User: The target is large ribosomal subunit protein uL10, and the site is a mostly helical surface where nonpolar side chains lie among acidic and basic ones. How can an antibody Fv cover the greasy parts while satisfying the charges?

Target: MPTDAKIRRVDDLKDRLERSSITVAADYTGISVNEMTDLRRRMREAGVDFTVVKNTLTYLASEAAGRPQVREIVQGPTVIAFGYDDPLNVARAISDYIRTTRSALSIRGAVMGDGPVLPPGDVTRMASLPPKPQLVATLLGQLQSPLQRLLGVLNGPLRNLDGVLQARIRQMESPEPSE

Starting Fv: VH: QVQLVQSGAEVKKPGSSVKVSCKASGGSIRDSALSWVRQAPGQGLEWMGWIFPMEDMTNYAQKFQGRVIITADESSNTAYMELNSLKSEDTAVYYCAKDLRLTYGPGPSYLPIALDIWGQGTMVTVSS VL: DIVLTQTPLSLPVSLGDQASISCRSSQSLLDSNGNTYLHWYLQKPGQSPKLLIYKVSNRASGVPDRFSGSGSGTDFTLKISRVEAEDLGVYFCSQDDFLRYTTFGAGTKLELK

Structure prediction before any mutation:
């Protein structure tokens, strides 16, 4: 790739990183050309901005975007999924793809805004959150400290979910009709 | 830390070429961008171009496009600047300089920022 | 290309004086991410340039705190709070357009009266 094209690619990645609400990185080792084509199509249908990256160009872009921690999740053969609105949508799209196709695609982690690196497990837990907390009873059995911390990091929409979950937990812990 | 040592002074005739070397020690030439900057006698600094060997990226100032070739040999840890079709106006001291390496959270920065380490300079005189 | 204009071109001082050097850009150096890659170098007689200040106001390693940089947009200033003999030489400002090109100002010679 000529130097000018590489510079344009770095500028493009920088812009995506700056605009993103979440950046999810995954290892595509073992992914066939046909599977990659299908993955791109599914991400597009889910509204996820998805691309294969060259790691060193991504390091340059992430440093220029003020998000150098992105380097921690961009090692080896890497694809990136960018979300610009709802970060849970991105986490779900990738996790659902992996689960339903039994893909070798492996989540390496995510970065939300300029925040800390989220490990793969946290991304997977984000994928199990509903868009709205209408299924509170189903979620109460899955509530854990890491999820509480993630809800604190995720702005706006999930604060209502946390409040509802906390209220439900208290209700379940103390519902005993005492006679 | 990193040091840059350049080849010795050269006297050239108009129309010929010069190739100046810049050997790095105390660090790899590969790990950050390296620029060439020249300074005519009594004049200011003029950027010629840079190379980032890790990505095989080069870029040249428009004034020198087509006349300058910047290369790197990672096995010898040496960068080169070749300037062709020399004119008397090319008489100058030629410097190599490596970009500042800052530390961000996950490690040393690759981002070119500013020219931190400079070679000692190589005088190239073009005269008939 | 971006043109950097330095003033004054020559600045005679006495040791202990405060010195101020201006660098003006032909267009704003503020990039879309809020970064400004404006730097200052000192070249002492017979020596290679030395980085003093990078990204407007950050002192390079080993640079005394009597050197400070400031500015935004198109106007930038290097100040020396108390000039010492070792500060004499030519000061250059420069700008970098990320991975594309670098330009330098013409220089300001700091010299004894």

Expert: It must match both shape and polarity, since burying a charge without a partner is costly. All structures and binding effects here are computed by a model, not measured. Numbering is sequential along each chain, with HC for the heavy chain and LC for the light. Each candidate is compared with the parent, the best design so far.

User: What does HC M57I do in CDR-H2?

Expert: It is predicted to diminish binding. HC Met57 lies against target Thr3 and Lys6, whereas the isoleucine candidate cannot be placed reliably. A flexible, unbranched chain may fit here better than a branched one.

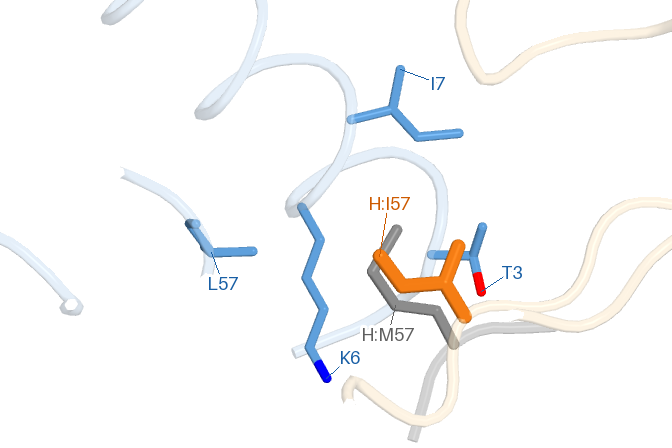
HC M57I near target Thr3, Lys6, Ile7 and Leu57, with the old side chain gray, the new one orange and target residues blue. These views use one predicted model apiece and draw its polar contacts as dashes; the discussion ignores those that don't recur across predictions.

User: And HC N59E in CDR-H2, with Y104R and Y110W in CDR-H3?

Expert: Predicted binding is much weaker. In the parent, HC Asn59 grazes target Ile7, and HC Tyr104 rests on target Glu63 and Pro68. HC Tyr110 lies against target Tyr59 and hydrogen-bonds to Arg71 and, through its backbone, Glu63. The candidate's placement is uncertain, and no single mutation can be blamed.

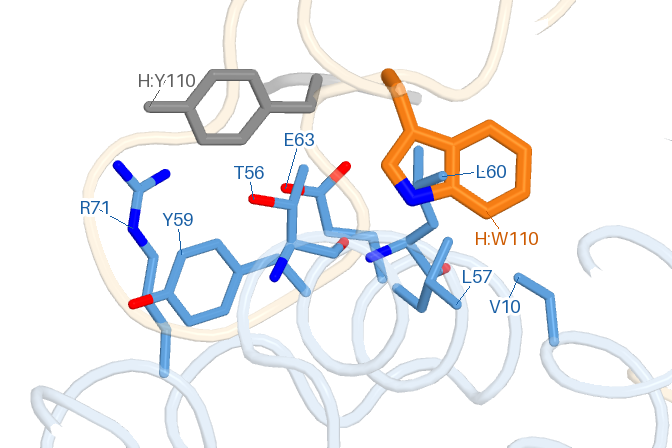
HC Y110W, overlaid on the parent's pose, with target residues including Tyr59, Leu60, Glu63 and Arg71.

User: What about LC N33S in CDR-L1?

Expert: The modelled interface improves, making this the new parent. LC Asn33 already hydrogen-bonds to target Glu18. Serine bonds to it through both side chain and backbone, bonds to the backbone of target Ala64, and touches Ala65. LC Asp31 also gains a salt bridge to target Lys14. The smaller residue probably lets the loop settle closer.

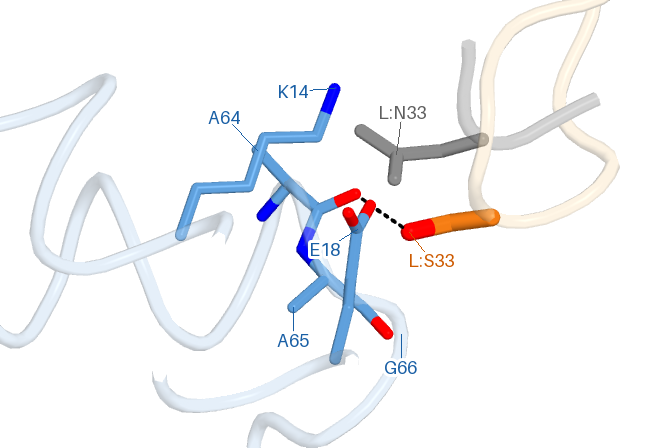
LC N33S with target Lys14, Glu18, Ala64, Ala65 and Gly66.

User: How does LC S32I fare next door?

Expert: It is expected to reduce affinity sharply. LC Ser32 hydrogen-bonds to target Glu18, which an isoleucine side chain cannot do, and no dependable pose emerges. Nonpolar bulk probably suits this charged spot poorly.

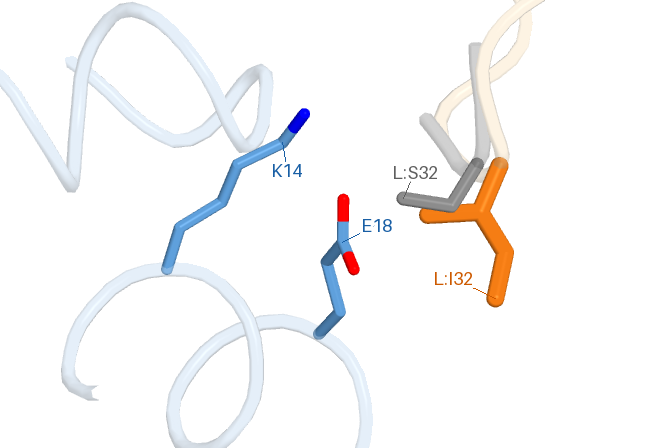
LC S32I, overlaid on the parent's pose, with target Lys14 and Glu18.

User: What happens with HC Y104A?

Expert: Predicted binding is weaker. The tyrosine rests on target Pro68, while alanine makes no lasting contact. Its neighbors gain contacts with target Arg71, but these apparently do not replace the ring.

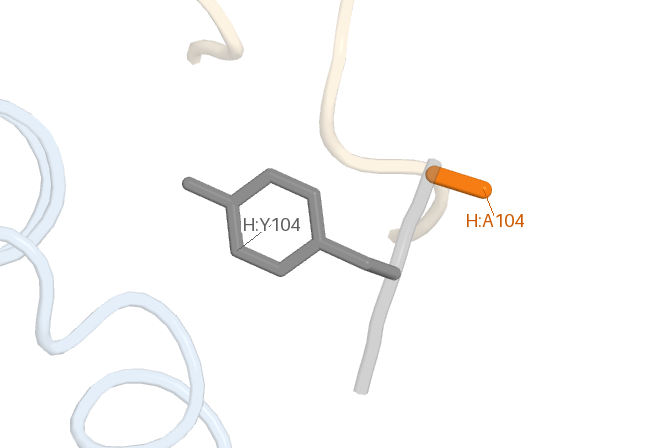
HC Y104A, with no target residue close enough to be drawn.

User: And HC P112R in CDR-H3, with LC D31Q and N35Y in CDR-L1?

Expert: The modelled interface deteriorates. LC Gln31 loses the salt bridge to target Lys14, and HC Arg112 loses proline's faint touch on target Leu60. LC Tyr35 only skims target Glu63, Gly66 and Pro68, where asparagine skimmed Ala64. The pose shifts and several CDR-H3 contacts disappear, though each mutation's share is unclear.

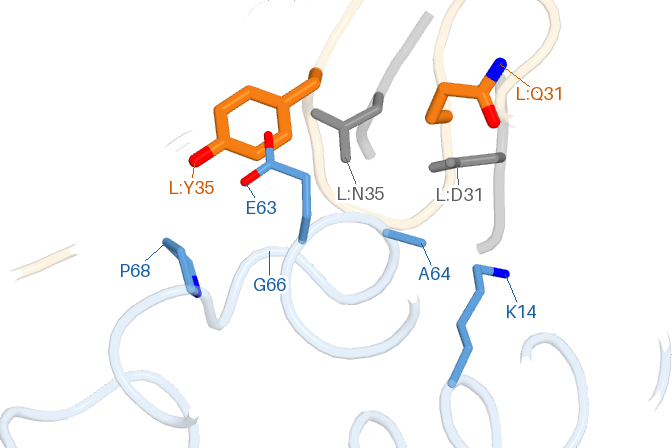
LC N35Y and D31Q with target Lys14, Glu63, Ala64, Gly66 and Pro68.

User: What of HC Y104N, with LC L99I and R100K in CDR-L3?

Expert: The set is predicted to be very damaging. LC Ile99 keeps leucine's contacts with target Ile7 and Val10. However, LC Lys100 hardly reaches target Ile7 or Asp11, losing arginine's salt bridge to the latter, and HC Asn104 only brushes target Pro68. Either loss could matter; keeping a positive charge does not guarantee keeping a salt bridge.

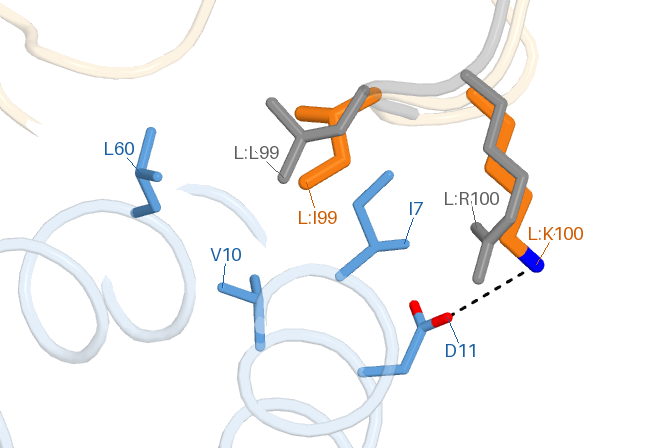
LC L99I and R100K with target Ile7, Val10, Asp11 and Leu60.

User: What does HC P112V do alone?

Expert: It is expected to reduce affinity. Proline only grazes target Leu60, and valine has no stable contact. Yet HC Tyr104 also loses target Pro68, and HC Leu111 loses target Ala64, suggesting that proline's rigidity holds CDR-H3 in shape.

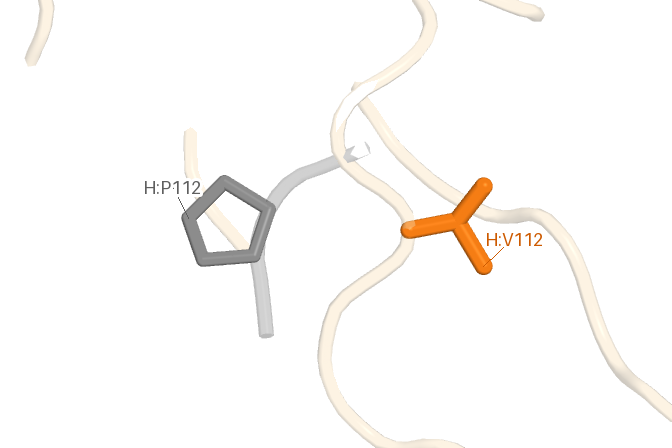
HC P112V, with no target residue near enough to be drawn.

User: How about HC D56E and M57Q with LC S32M?

Expert: Predicted binding is far weaker. In the parent, HC Met57 lies against target Thr3 and Lys6, HC Asp56 brushes both, and LC Ser32 bonds to target Glu18. The candidate has no trustworthy pose. Its mutations cannot be separated, although HC Met57 and LC Ser32 were each sensitive to replacement earlier.

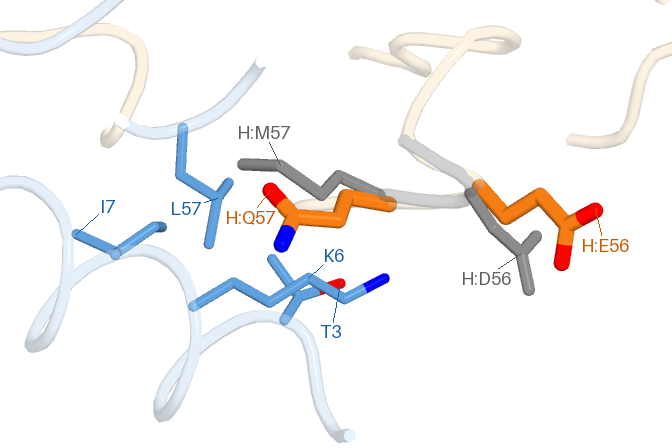
HC M57Q and D56E, overlaid on the parent's pose, with target Thr3, Lys6, Ile7 and Leu57.

User: And HC G107Y in CDR-H3?

Expert: It is predicted to boost binding greatly, and it is carried forward. Glycine scarcely reaches target Arg71, whereas tyrosine lies against target Glu72 and hydrogen-bonds to it. The ring probably covers surface that glycine leaves bare. HC Asp56 also gains a backbone hydrogen bond to target Lys6.

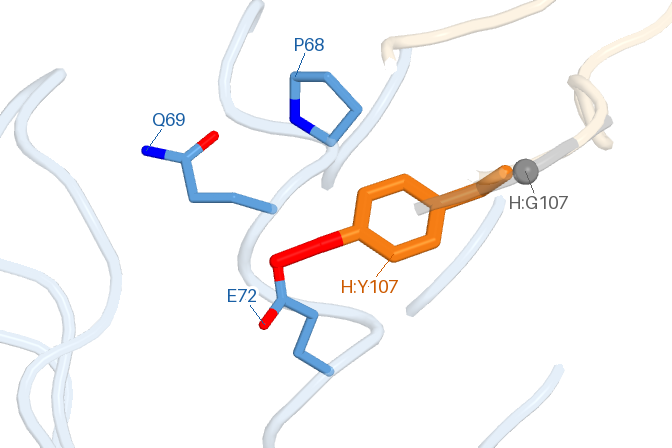
HC G107Y with target Pro68, Gln69 and Glu72.

User: What about LC D96T in CDR-L3?

Expert: The modelled interface deteriorates. Neither residue touches the target consistently. HC Glu55 loses contact with target Leu60, but the contacts offer no clear explanation.

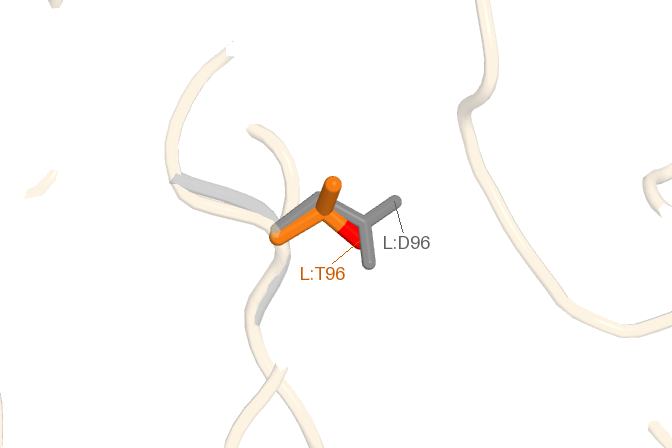
LC D96T, with no target residue close enough to be drawn.

User: How does HC Y107M compare?

Expert: It is predicted to be tolerated, with about the same binding, so the parent keeps tyrosine. Methionine gives up the contact and hydrogen bond with target Glu72 and leans on Arg71 instead. That bond therefore seems dispensable if a sizable neutral side chain fills the space.

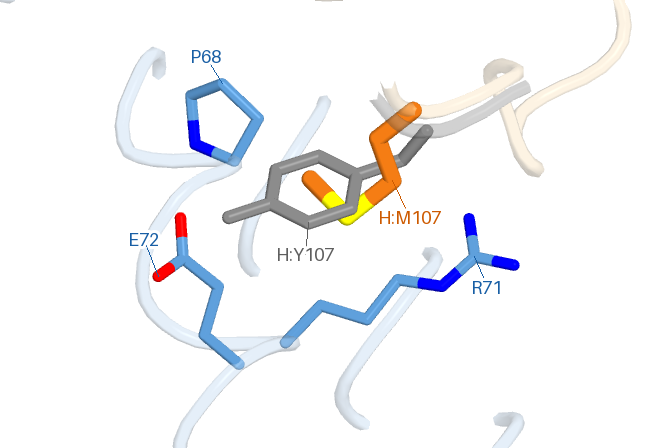
HC Y107M with target Pro68, Arg71 and Glu72.

User: And HC Y107R?

Expert: This one is predicted to diminish binding severely. Arginine also trades target Glu72 for Arg71, forming no salt bridge with the glutamate. Since methionine makes the same trade without a predicted cost, a positive charge beside target Arg71 is the likely problem.

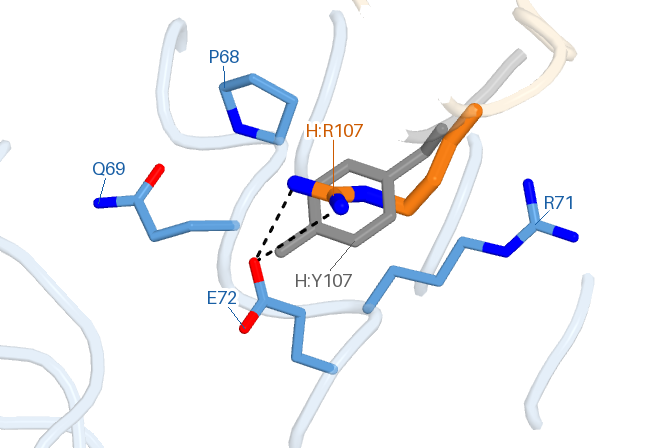
HC Y107R with target Pro68, Gln69, Arg71 and Glu72.

User: What does HC L111W do in CDR-H3?

Expert: Predicted binding is much weaker. Like leucine, tryptophan touches target Leu60, Glu63 and Ala64 and keeps the backbone hydrogen bond to Glu63, so its own contacts do not explain the drop. HC Tyr107 no longer lies against target Glu72, hinting that the larger ring displaces the loop.

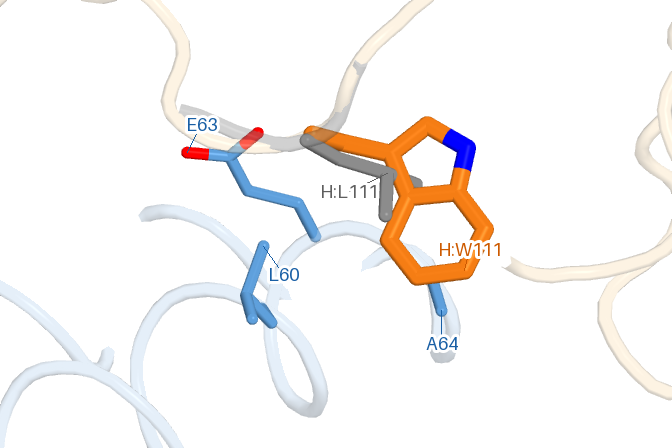
HC L111W with target Leu60, Glu63 and Ala64.

User: And HC E55M in CDR-H2 and S109M in CDR-H3, with LC D96T?

Expert: The combination is predicted to be advantageous and becomes the parent. HC Met55 loses glutamate's hydrogen bond to target Thr56 but still touches Thr56 and Leu60 and keeps the backbone bond to Lys6. HC Met109 rests on target Glu63, which serine only skimmed, while LC Thr96 makes no lasting contact.

HC Asp56 gains a salt bridge to target Lys6, and HC Tyr104 a hydrogen bond to target Glu72. Because LC D96T alone weakens predicted binding, the gain probably comes from one or both methionines, perhaps through better nonpolar packing, but neither is tested separately.

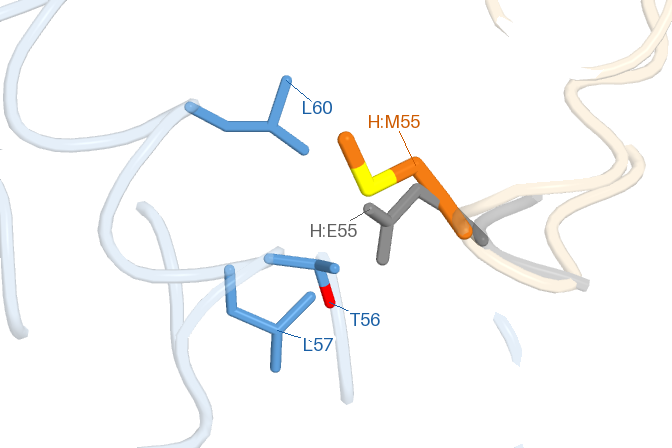
HC E55M with target Thr56, Leu57 and Leu60.

User: Which design is best overall, and what does this target want?

Expert: That last candidate, carrying HC E55M, G107Y and S109M with LC N33S and D96T. Its predicted binding is far stronger than the starting Fv's, and its interface is modelled with confidence.

Final Fv: VH: QVQLVQSGAEVKKPGSSVKVSCKASGGSIRDSALSWVRQAPGQGLEWMGWIFPMMDMTNYAQKFQGRVIITADESSNTAYMELNSLKSEDTAVYYCAKDLRLTYGPYPMYLPIALDIWGQGTMVTVSS VL: DIVLTQTPLSLPVSLGDQASISCRSSQSLLDSSGNTYLHWYLQKPGQSPKLLIYKVSNRASGVPDRFSGSGSGTDFTLKISRVEAEDLGVYFCSQTDFLRYTTFGAGTKLELK

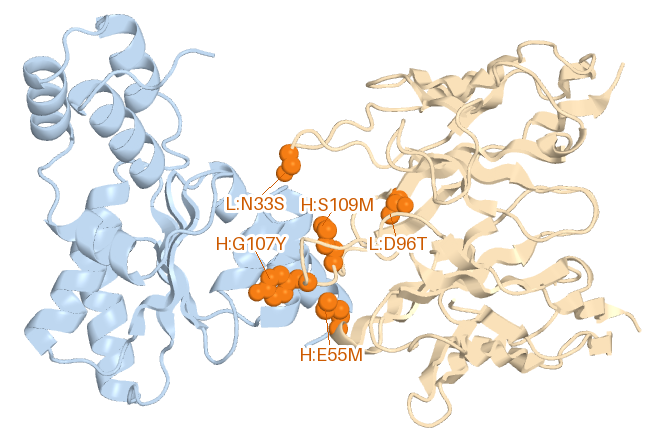
The final complex, with the target pale blue, the binder pale orange and side chains that differ from the start as orange spheres.

In CDR-H3, the predictions favor HC Tyr104 over target Pro68 and a large neutral residue at HC 107 beside target Arg71 and Glu72. HC Tyr110 and Leu111 hold target Glu63 through their backbones, probably helped by the rigidity of HC Pro112. In CDR-H2, they favor HC Met57 against target Thr3 and Lys6. Methionines at HC 55 and 109 are supported only jointly.

On the light chain, they favor small polar serines at LC 32 and 33 facing target Glu18. The best design also pairs LC Asp31 with target Lys14 and LC Arg100 with target Asp11, while LC Phe98 and Leu99 cover target Val10.

They disfavor isoleucine at HC 57 or LC 32, alanine at HC 104, arginine at HC 107, tryptophan at HC 111 and valine at HC 112.